Engineer: The target is a lipocalin-like domain-containing protein from Chryseolinea, possibly just one domain of it.

Target sequence: MKHLNRVFTLLILVSAALSFNGCKKDENKQSEEETQLNKLKSDQWTLTSAADPSDRTAEYPGMKLTISGNFTEGGTYHYTSTATSWPSVSPWKKEDDWKFQPAAISSGIVRQSDLQAMDYTLSNSDKTLTIHFTYSGPGFNNGRTESVEGDWTFVFTRP

Starting nanobody: QVQLVESGGGLVQAGGSLRLSCAASGFTIRNAVVYWYRQAPGKEREWVAAINTDEGTARYADSVKGRFTISRDNAKNTVYLQMNSLKPEDTAVYYCNVQVLGPGRRSPQYWGQGTQVTVSA

The two are predicted to dock like this:
Amino acid sequence: MKHLNRVFTLLILVSAALSFNGCKKDENKQSEEETQLNKLKSDQWTLTSAADPSDRTAEYPGMKLTISGNFTEGGTYHYTSTATSWPSVSPWKKEDDWKFQPAAISSGIVRQSDLQAMDYTLSNSDKTLTIHFTYSGPGFNNGRTESVEGDWTFVFTRP
Amino acid sequence: QVQLVESGGGLVQAGGSLRLSCAASGFTIRNAVVYWYRQAPGKEREWVAAINTDEGTARYADSVKGRFTISRDNAKNTVYLQMNSLKPEDTAVYYCNVQVLGPGRRSPQYWGQGTQVTVSA
């Protein structure tokens, strides 16, 4: 995308001219959103715990999470999940679109099918992903009986 | 000090319309996702609709798609649920739920006390 500063710079010389001290790619610096998306896409995630806040980890045996989608500012991205088996009803939808929360890109996302707001944290050198949300809906996965309302935390790790 | 107040419920014949309001005070809904839920006696609470912080992004339960429309007026700090083509099955207490989005902590969640909608055959 042509930008005033880049157009100015390009006509001259990539100069770094204006340059800064330049060791940085200031003209091509990734936005915060692209940076966070790349971290989330960096590898497949493996569930290490799930809780509501009671331990529910055994309901999601072998769960893995994959983030996908090409970066666009304010964009809509996708996730898919697999597991050996799934509970009959769950606050976690197996796959959906999602977006970053614009006012909180490094800590917030919104699942698009029901607009469930979620907090996320990357920790342990971006190898641990913690997703937390208060769920008040009926759940997914075609179950029909038990309430899955609660204060849910899903923790994932990657290599 | 924080309040959500639903209004606009009442008794209506099948095929009729009602408009529910959820008015917030003590915080702004501008940065909040707002949900409508409903609960009939003896039944589980059911998600009905949600509206995101941006203009125009809304989601609906299959049971109400095409009949209900959620909208927001940030200047009035209020969310609306327009309910058309009402059926006896829509009879319930309708609740507004708000999740305020913010950095660095759990998003605060607020509930209203509900407004009764009764749809007669």
């Amino acid at each position: 995308m042509k930008h005033l500063n880049r157009v100015f710079t390009l006509l001259i010389l990539v100069s770094a001219a204006l340059s800064f001290n330049g060791c940085k790619k200031d003209e091509n610096k990734q936005s915060e959103e692209e940076t966070q998306l790349n971290k989330l896409k960096s590898d497949q995630w493996t569930l290490t715990s799930a809780a509501d806040p009671s331990d529910r980890t055994a309901e999601y045996p072998g769960m893995k999470l994959t983030i996908s989608g090409n970066f666009t500012e304010g964009g809509t991205y996708h996730y898919t999940s697999t597991a050996t088996s799934w509970p009959s009803v769950s606050p976690w939808k197996k796959e959906d679109d999602w977006k970053f929360q614009p006012a909180a890109i490094s800590s917030g996302i919104v699942r698009q099918s029901d607009l469930q707001a979620m907090d996320y944290t990357l920790s342990n050198s971006d190898k641990t992903l913690t997703i937390h949300f208060t769920y008040s809906g009926p759940g997914f996965n075609n179950g029909r009986t038990e309430s899955v309302e609660g204060d849910w935390t899903f923790v994932f790790t990657r290599p | 000090q924080v309040q959500l107040v639903e209004s606009g419920g009442g008794l209506v014949q099948a095929g009729g319309s009602l408009r529910l309001s959820c008015a917030a005070s003590g915080f702004t809904i501008r940065n909040a996702v707002v949900y409508w839920y409903r609960q009939a006696p003896g039944k589980e609470r059911e998600w009905v609709a949600a509206i995101n912080t941006d203009e125009g992004t809304a989601r609906y339960a299959d049971s109400v798609k095409g009949r209900f429309t959620i909208s927001r007026d940030n200047a009035k700090n209020t969310v609306y649920l327009q309910m058309n083509s009402l059926k006896p099955e829509d009879t319930a207490v309708y609740y507004c739920n708000v999740q305020v989005l913010g950095p660095g902590r759990r998003s605060p969640q607020y509930w209203g006390q509900g407004t009764q909608v009764t749809v007669s055959a």

With each chain numbered sequentially, not by an antibody scheme, where is the site?

Analyst: It covers strands and loops between target K99 and D119, plus a neighboring patch that includes H132, T134, S136 and E149. All structures here are computed, and every statement about binding is a prediction from a modeled interface, not a measurement.

Engineer: The reference is the best design so far, initially the starting one. Take A58T in CDR2, where the alanine only grazes target L115. How is this variant predicted to bind?

Analyst: About as the reference does, so it is not kept. Threonine also just brushes L115, suggesting a peripheral position.

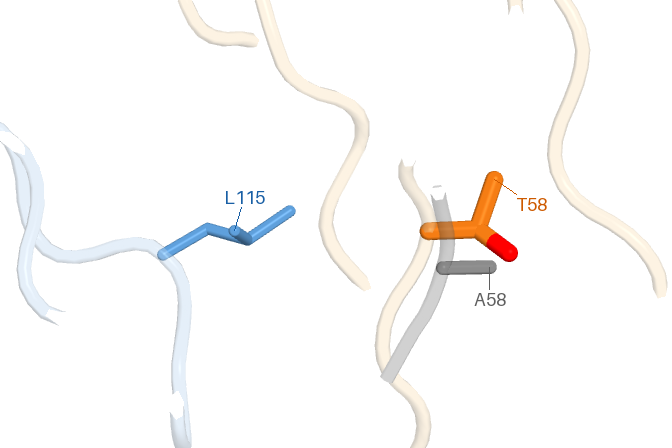
A58T beside target L115, with the old side chain gray, the new one orange and target residues blue. These views use one predicted model apiece and draw its polar contacts as dashes; the text counts only contacts that most of the models share.

Engineer: Next is N52L/P108V/Q109N. In CDR2, N52 rests on target L115. In CDR3, P108 has no stable contact and Q109 lies against target T134. Is predicted binding weaker?

Analyst: No, it is better, and this becomes the reference. L52 packs against L115, V108 makes no lasting contact, and N109 skims target T134 and S136. Leucine plausibly suits a nonpolar neighbor better than asparagine does, but no substitution is isolated.

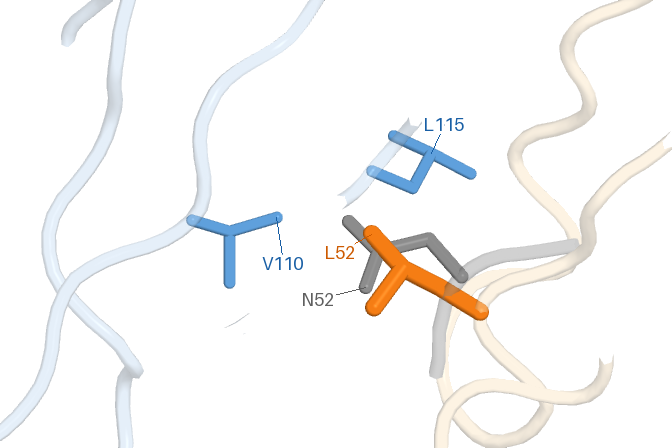
N52L with target V110 and L115.

Engineer: In Y35D/L101N, CDR1's Y35 starts out hydrogen-bonded to the target backbone at D114, L115 and Q116, and CDR3's L101 touches target Q101. Is the variant expected to hold on as well?

Analyst: No, far less well, with no reliable binding pose. Aspartate probably cannot span the tyrosine's reach and brings negative charge toward target D114, while asparagine gives up nonpolar surface. Either could be responsible.

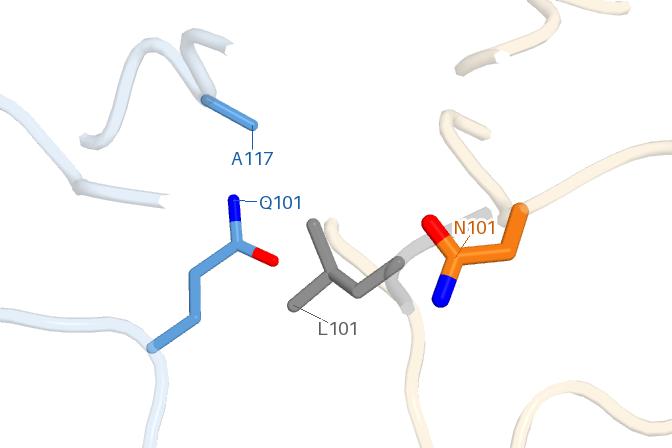
L101N laid onto the reference pose, with target Q101 and A117.

Engineer: L101F replaces that same leucine against target Q101. Is predicted binding enhanced?

Analyst: Yes, enhanced, and F101 is carried forward. The ring contacts target Q101, A104, G108, V110 and A117, and binder N31 and V33 gain packing too. Three hydrogen bonds elsewhere disappear, so covering this largely nonpolar patch seems to be worth more than they are.

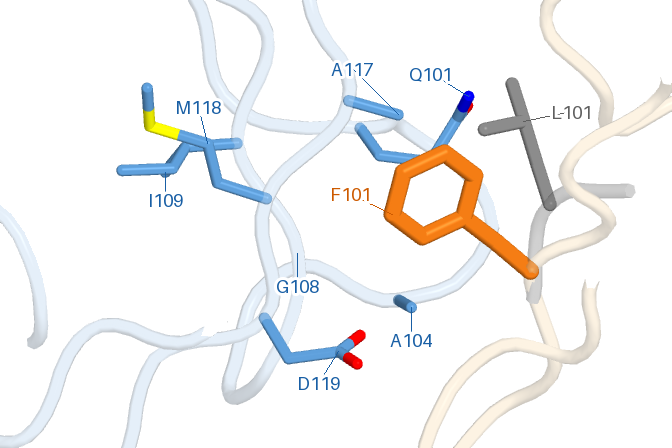
L101F amid target Q101, A104, G108, A117 and their neighbors.

Engineer: Consider D54E/S107Y. CDR2's D54 grazes target Q101 and P102, and CDR3's S107 hydrogen-bonds to target D119 through side chain and backbone. How does predicted binding compare?

Analyst: It is about level, so the reference stays. E54 remains marginal. Y107 keeps the backbone bond, adds one to target Q101 and packs on A117 and M118. However, binder F101 loses target Q101, V110 and A117, so the two rings may compete for one surface.

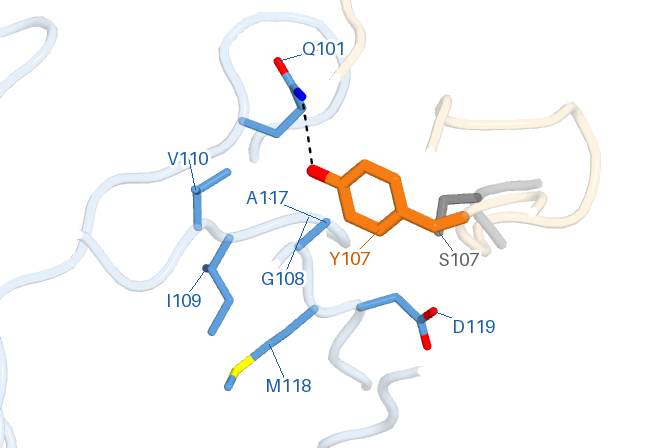
S107Y with target Q101, A117, M118, D119 and nearby residues.

Engineer: T53W changes a CDR2 threonine with no consistent target contact. Does the model have it binding less well?

Analyst: No, about as well, and it is not adopted. Tryptophan reaches target K99, Q101, P102 and V110, but binder R45 loses its salt bridge to target E149, and binder E44 approaches that like charge. Gains and losses may cancel.

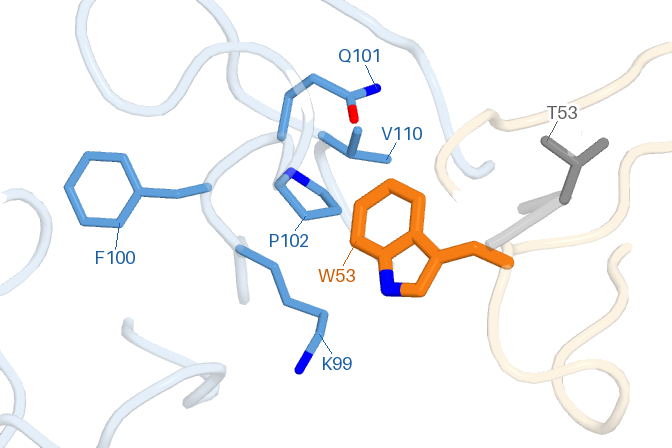
T53W with target K99, F100, Q101, P102 and V110.

Engineer: Now L52Y/R106Y/S107T. Binder L52 sits against target V110 and L115, CDR3's R106 lies along target D119 and H132, and binder S107 bonds to D119. Does the predicted hold survive?

Analyst: It weakens, and the reference stands. Y52 leaves the nonpolar pair to hydrogen-bond with target Q101 and touch P102. Y106 and T107 bond to D119 only through their backbones. Binder N31 and V33 also lose contacts, so reduced packing is a likely cost.

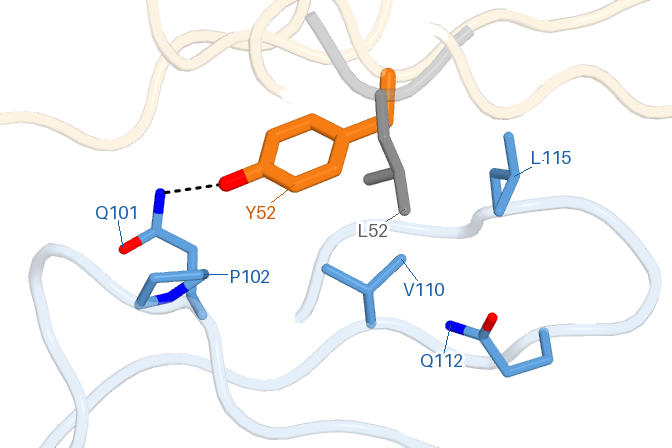
L52Y with target Q101, P102, V110, Q112 and L115.

Engineer: A50I/L52V/R106L changes CDR2's A50, which touches target L115, along with that same leucine and arginine. Does computed binding improve?

Analyst: No, it is greatly diminished. I50 still meets L115, but V52 only brushes target Q101, and L106 keeps D119 without H132. Binder V33 and Y35 also lose their packing on L115. Extra bulk at 50 and shorter reach at 52 may disrupt the fit around it.

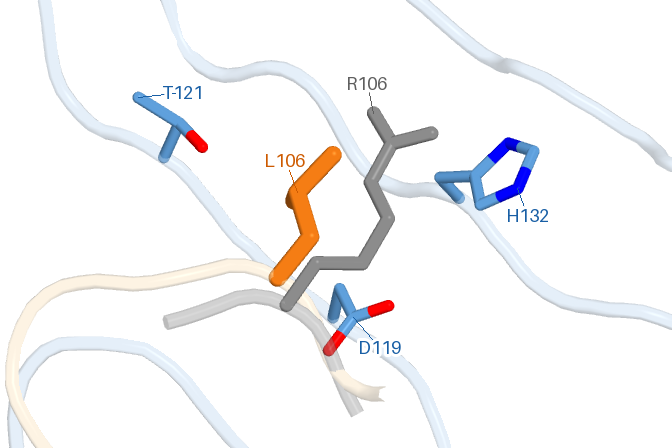
R106L with target D119, T121 and H132.

Engineer: In R59N/R105Q, CDR2's R59 bonds to the backbone of target Q112 and packs on S113 and L115, while CDR3's R105 grazes target S107. What is the prediction?

Analyst: Much weaker binding than the reference. N59 bonds to the S113 backbone instead and still touches L115, while Q105 skims target D119. Binder V33 loses packing, and binder E55 loses its salt bridge to target K99. Arginine's reach at 59 may matter, as may removing two positive charges near acidic residues.

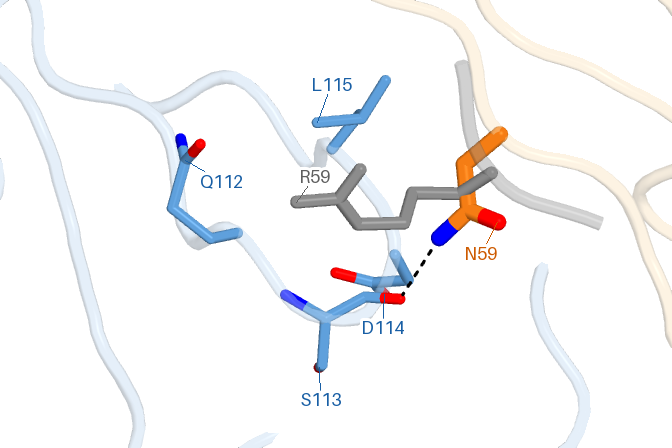
R59N with target Q112, S113, D114 and L115.

Engineer: P103K/S107P falls within CDR3. Binder P103 brushes target A103 and A104, and binder S107 has its two bonds to target D119. Is binding expected to suffer?

Analyst: No, it improves, giving a new reference. K103 makes only glancing contacts, and P107 packs against D119 without either hydrogen bond. Binder Q99 gains a bond to the backbone of target T134, though some packing elsewhere goes. The contacts do not explain the gain, but moving the proline might favor the bound loop shape.

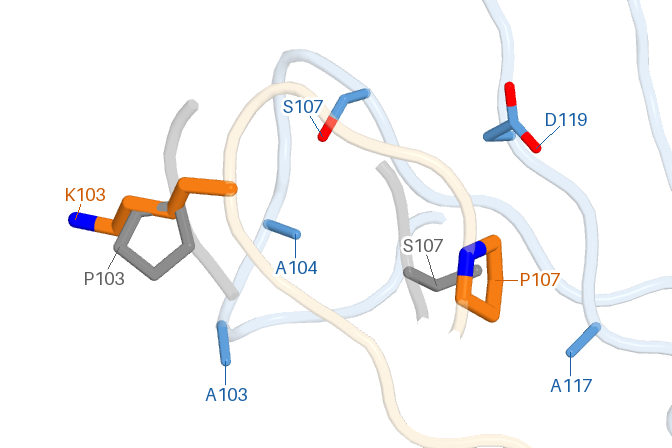
S107P and P103K with target A103, A104, S107, A117 and D119.

Engineer: Take E55I/R59Y/F101I. CDR2's E55 pairs with target K99, binder R59 spans target Q112, S113 and L115, and binder F101 covers target Q101, G108, V110 and A117. Does it hold on as well in the model?

Analyst: No, far less well, and it finds no convincing pose. A salt-bridge partner, a long hydrogen-bond donor and the ring all go at once, so their effects cannot be separated.

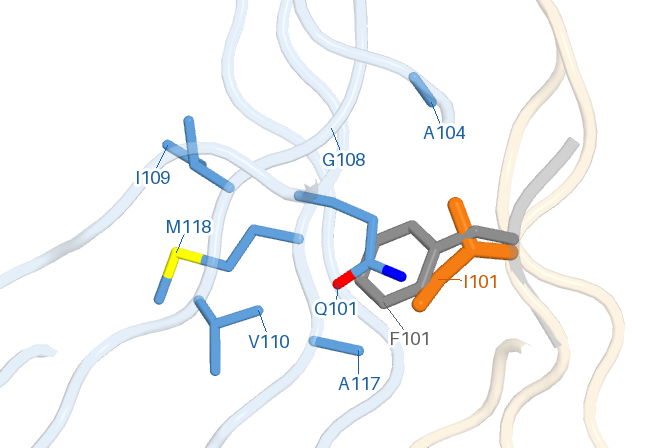
F101I laid onto the reference pose, with target Q101, G108, V110, A117 and neighbors.

Engineer: Y35F/F101I/R106A replaces that ring, the arginine on target D119 and H132, and binder Y35, now bonded to the backbone of target L115 and A117. Is predicted binding enhanced?

Analyst: No, it drops sharply. Without the hydroxyl, F35 loses those bonds and barely reaches the target. I101 retains only target Q101 and A117, and A106 has no stable contact. Each loss could contribute.

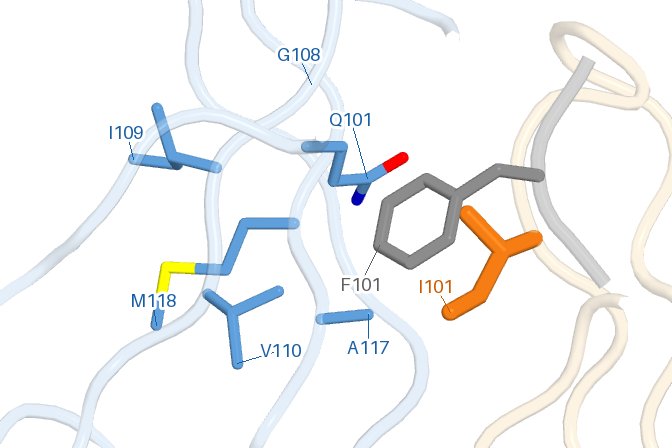
F101I with target Q101, G108, I109, V110, A117 and M118.

Engineer: F101Y/P107S adds a hydroxyl to the ring on the target's G108, V110 and A117 patch, and returns the proline against target D119 to serine. How does the modeled binding compare?

Analyst: It is far weaker. Yet Y101 keeps the packing and bonds to the backbone of target I109 and M118, while S107 regains its D119 bonds. The contacts do not account for this. Earlier references carry serine, so the hydroxyl is a suspect, perhaps because it is costly to bury.

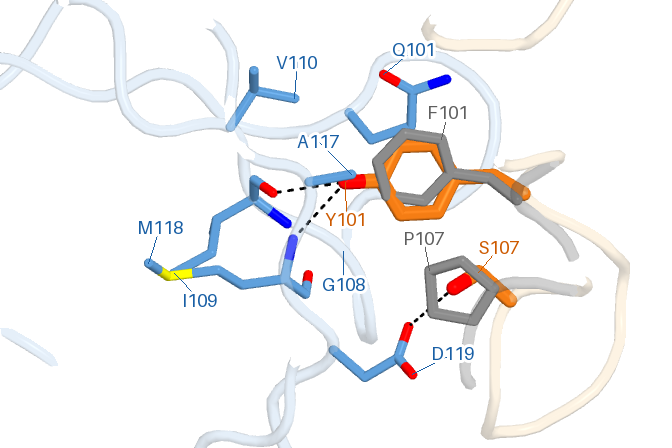
F101Y and P107S with target Q101, I109, M118, D119 and surrounding residues.

Engineer: A50L/R106Q alters the alanine against target L115 and the arginine along target D119 and H132. Is it predicted to bind less well?

Analyst: Yes, far less well, with no dependable pose. Leucine may crowd L115, and glutamine removes positive charge beside D119. Both positions also change in A50I/L52V/R106L, so their effects remain entangled.

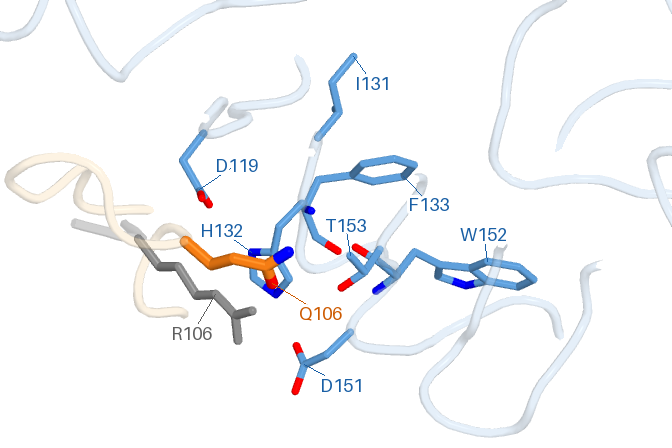
R106Q laid onto the reference pose, with target D119, H132, D151 and neighbors.

Engineer: In N31Y/L52F/F101V, CDR1's N31 touches target A103, binder L52 touches target V110 and L115, and binder F101 covers its patch. Is the expected hold preserved?

Analyst: No, it is much weaker. Y31 adds target P102 and a backbone bond to Q101, and F52 adds packing on both. V101 loses target V110 while reaching M118 and D119, and binder W47 loses target D114. Two new rings apparently cannot replace the one at 101, though they could be harmful themselves.

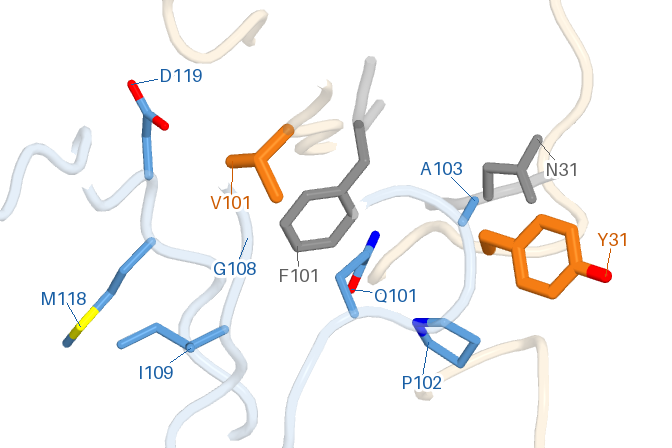
F101V and N31Y with target Q101, P102, A103, G108 and nearby residues.

Engineer: Y35R/F101Y/R106K changes the tyrosine bonded to the target backbone, the ring over target V110 and A117, and the arginine on target H132 and D119. Does predicted binding improve?

Analyst: No, it falls steeply, and no credible pose emerges. Lysine preserves the charge at 106, but arginine at 35 may fit poorly beside target L115, and the suspect hydroxyl is back at 101.

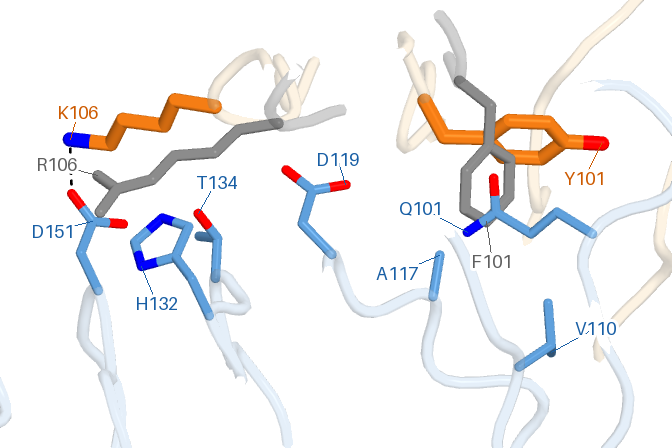
F101Y and R106K laid onto the reference pose, with target V110, A117, D119, H132 and neighbors.

Engineer: In A32V/I51F, CDR1's A32 grazes target Q101 and CDR2's I51 grazes target L115. What does the model predict?

Analyst: Much weaker binding. V32 has no lasting contact, F51 remains marginal, and binder L52 loses target V110. These small changes hardly explain the drop, but added bulk may distort the nanobody's own loops.

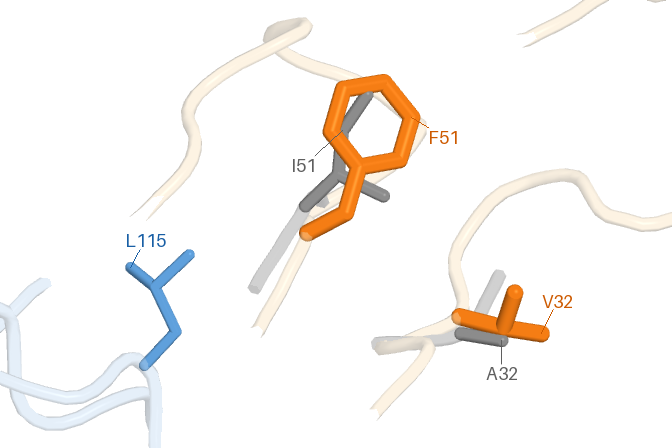
I51F and A32V with target L115.

Engineer: Which design is best overall?

Analyst: The one carrying N52L/L101F/P103K/S107P/P108V/Q109N. It is predicted to bind far better than the start, with a confidently modeled interface.

Final sequence: QVQLVESGGGLVQAGGSLRLSCAASGFTIRNAVVYWYRQAPGKEREWVAAILTDEGTARYADSVKGRFTISRDNAKNTVYLQMNSLKPEDTAVYYCNVQVFGKGRRPVNYWGQGTQVTVSA

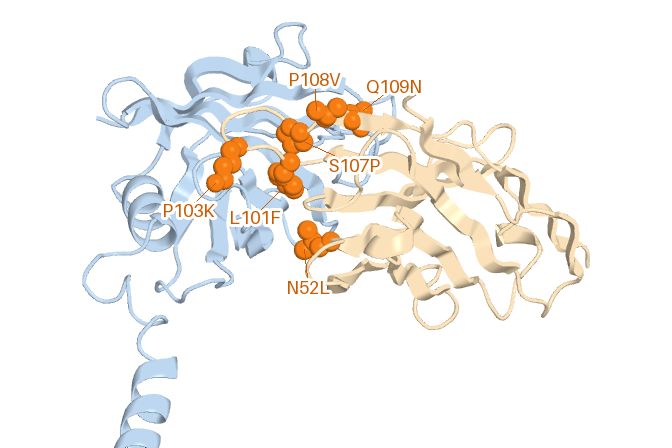
The final complex, with the target pale blue, the binder pale orange and side chains differing from the start as orange spheres.

Engineer: So what does this target want from a binder?

Analyst: The predictions favor phenylalanine at binder 101, covering target Q101, G108, V110 and A117. That is the only gain traced to a single substitution. Around target L115, they favor a small alanine at 50, leucine at 52, a tyrosine at 35 that bonds to backbone, and a long arginine at 59. They also favor R106 and P107 against target D119, with K103 in the same loop, although all these preferences come from combined substitutions. Binder E55 and R45 pair with target K99 and E149, while framework Y37, W47 and W111 add packing.

They argue against smaller or more polar residues at 101, replacing Y35, R59 or R106, and adding bulk at 50 or at 32 and 51 together. Extra contacts alone are a poor guide, since large rings at 53 or 107 add several without improving predicted binding.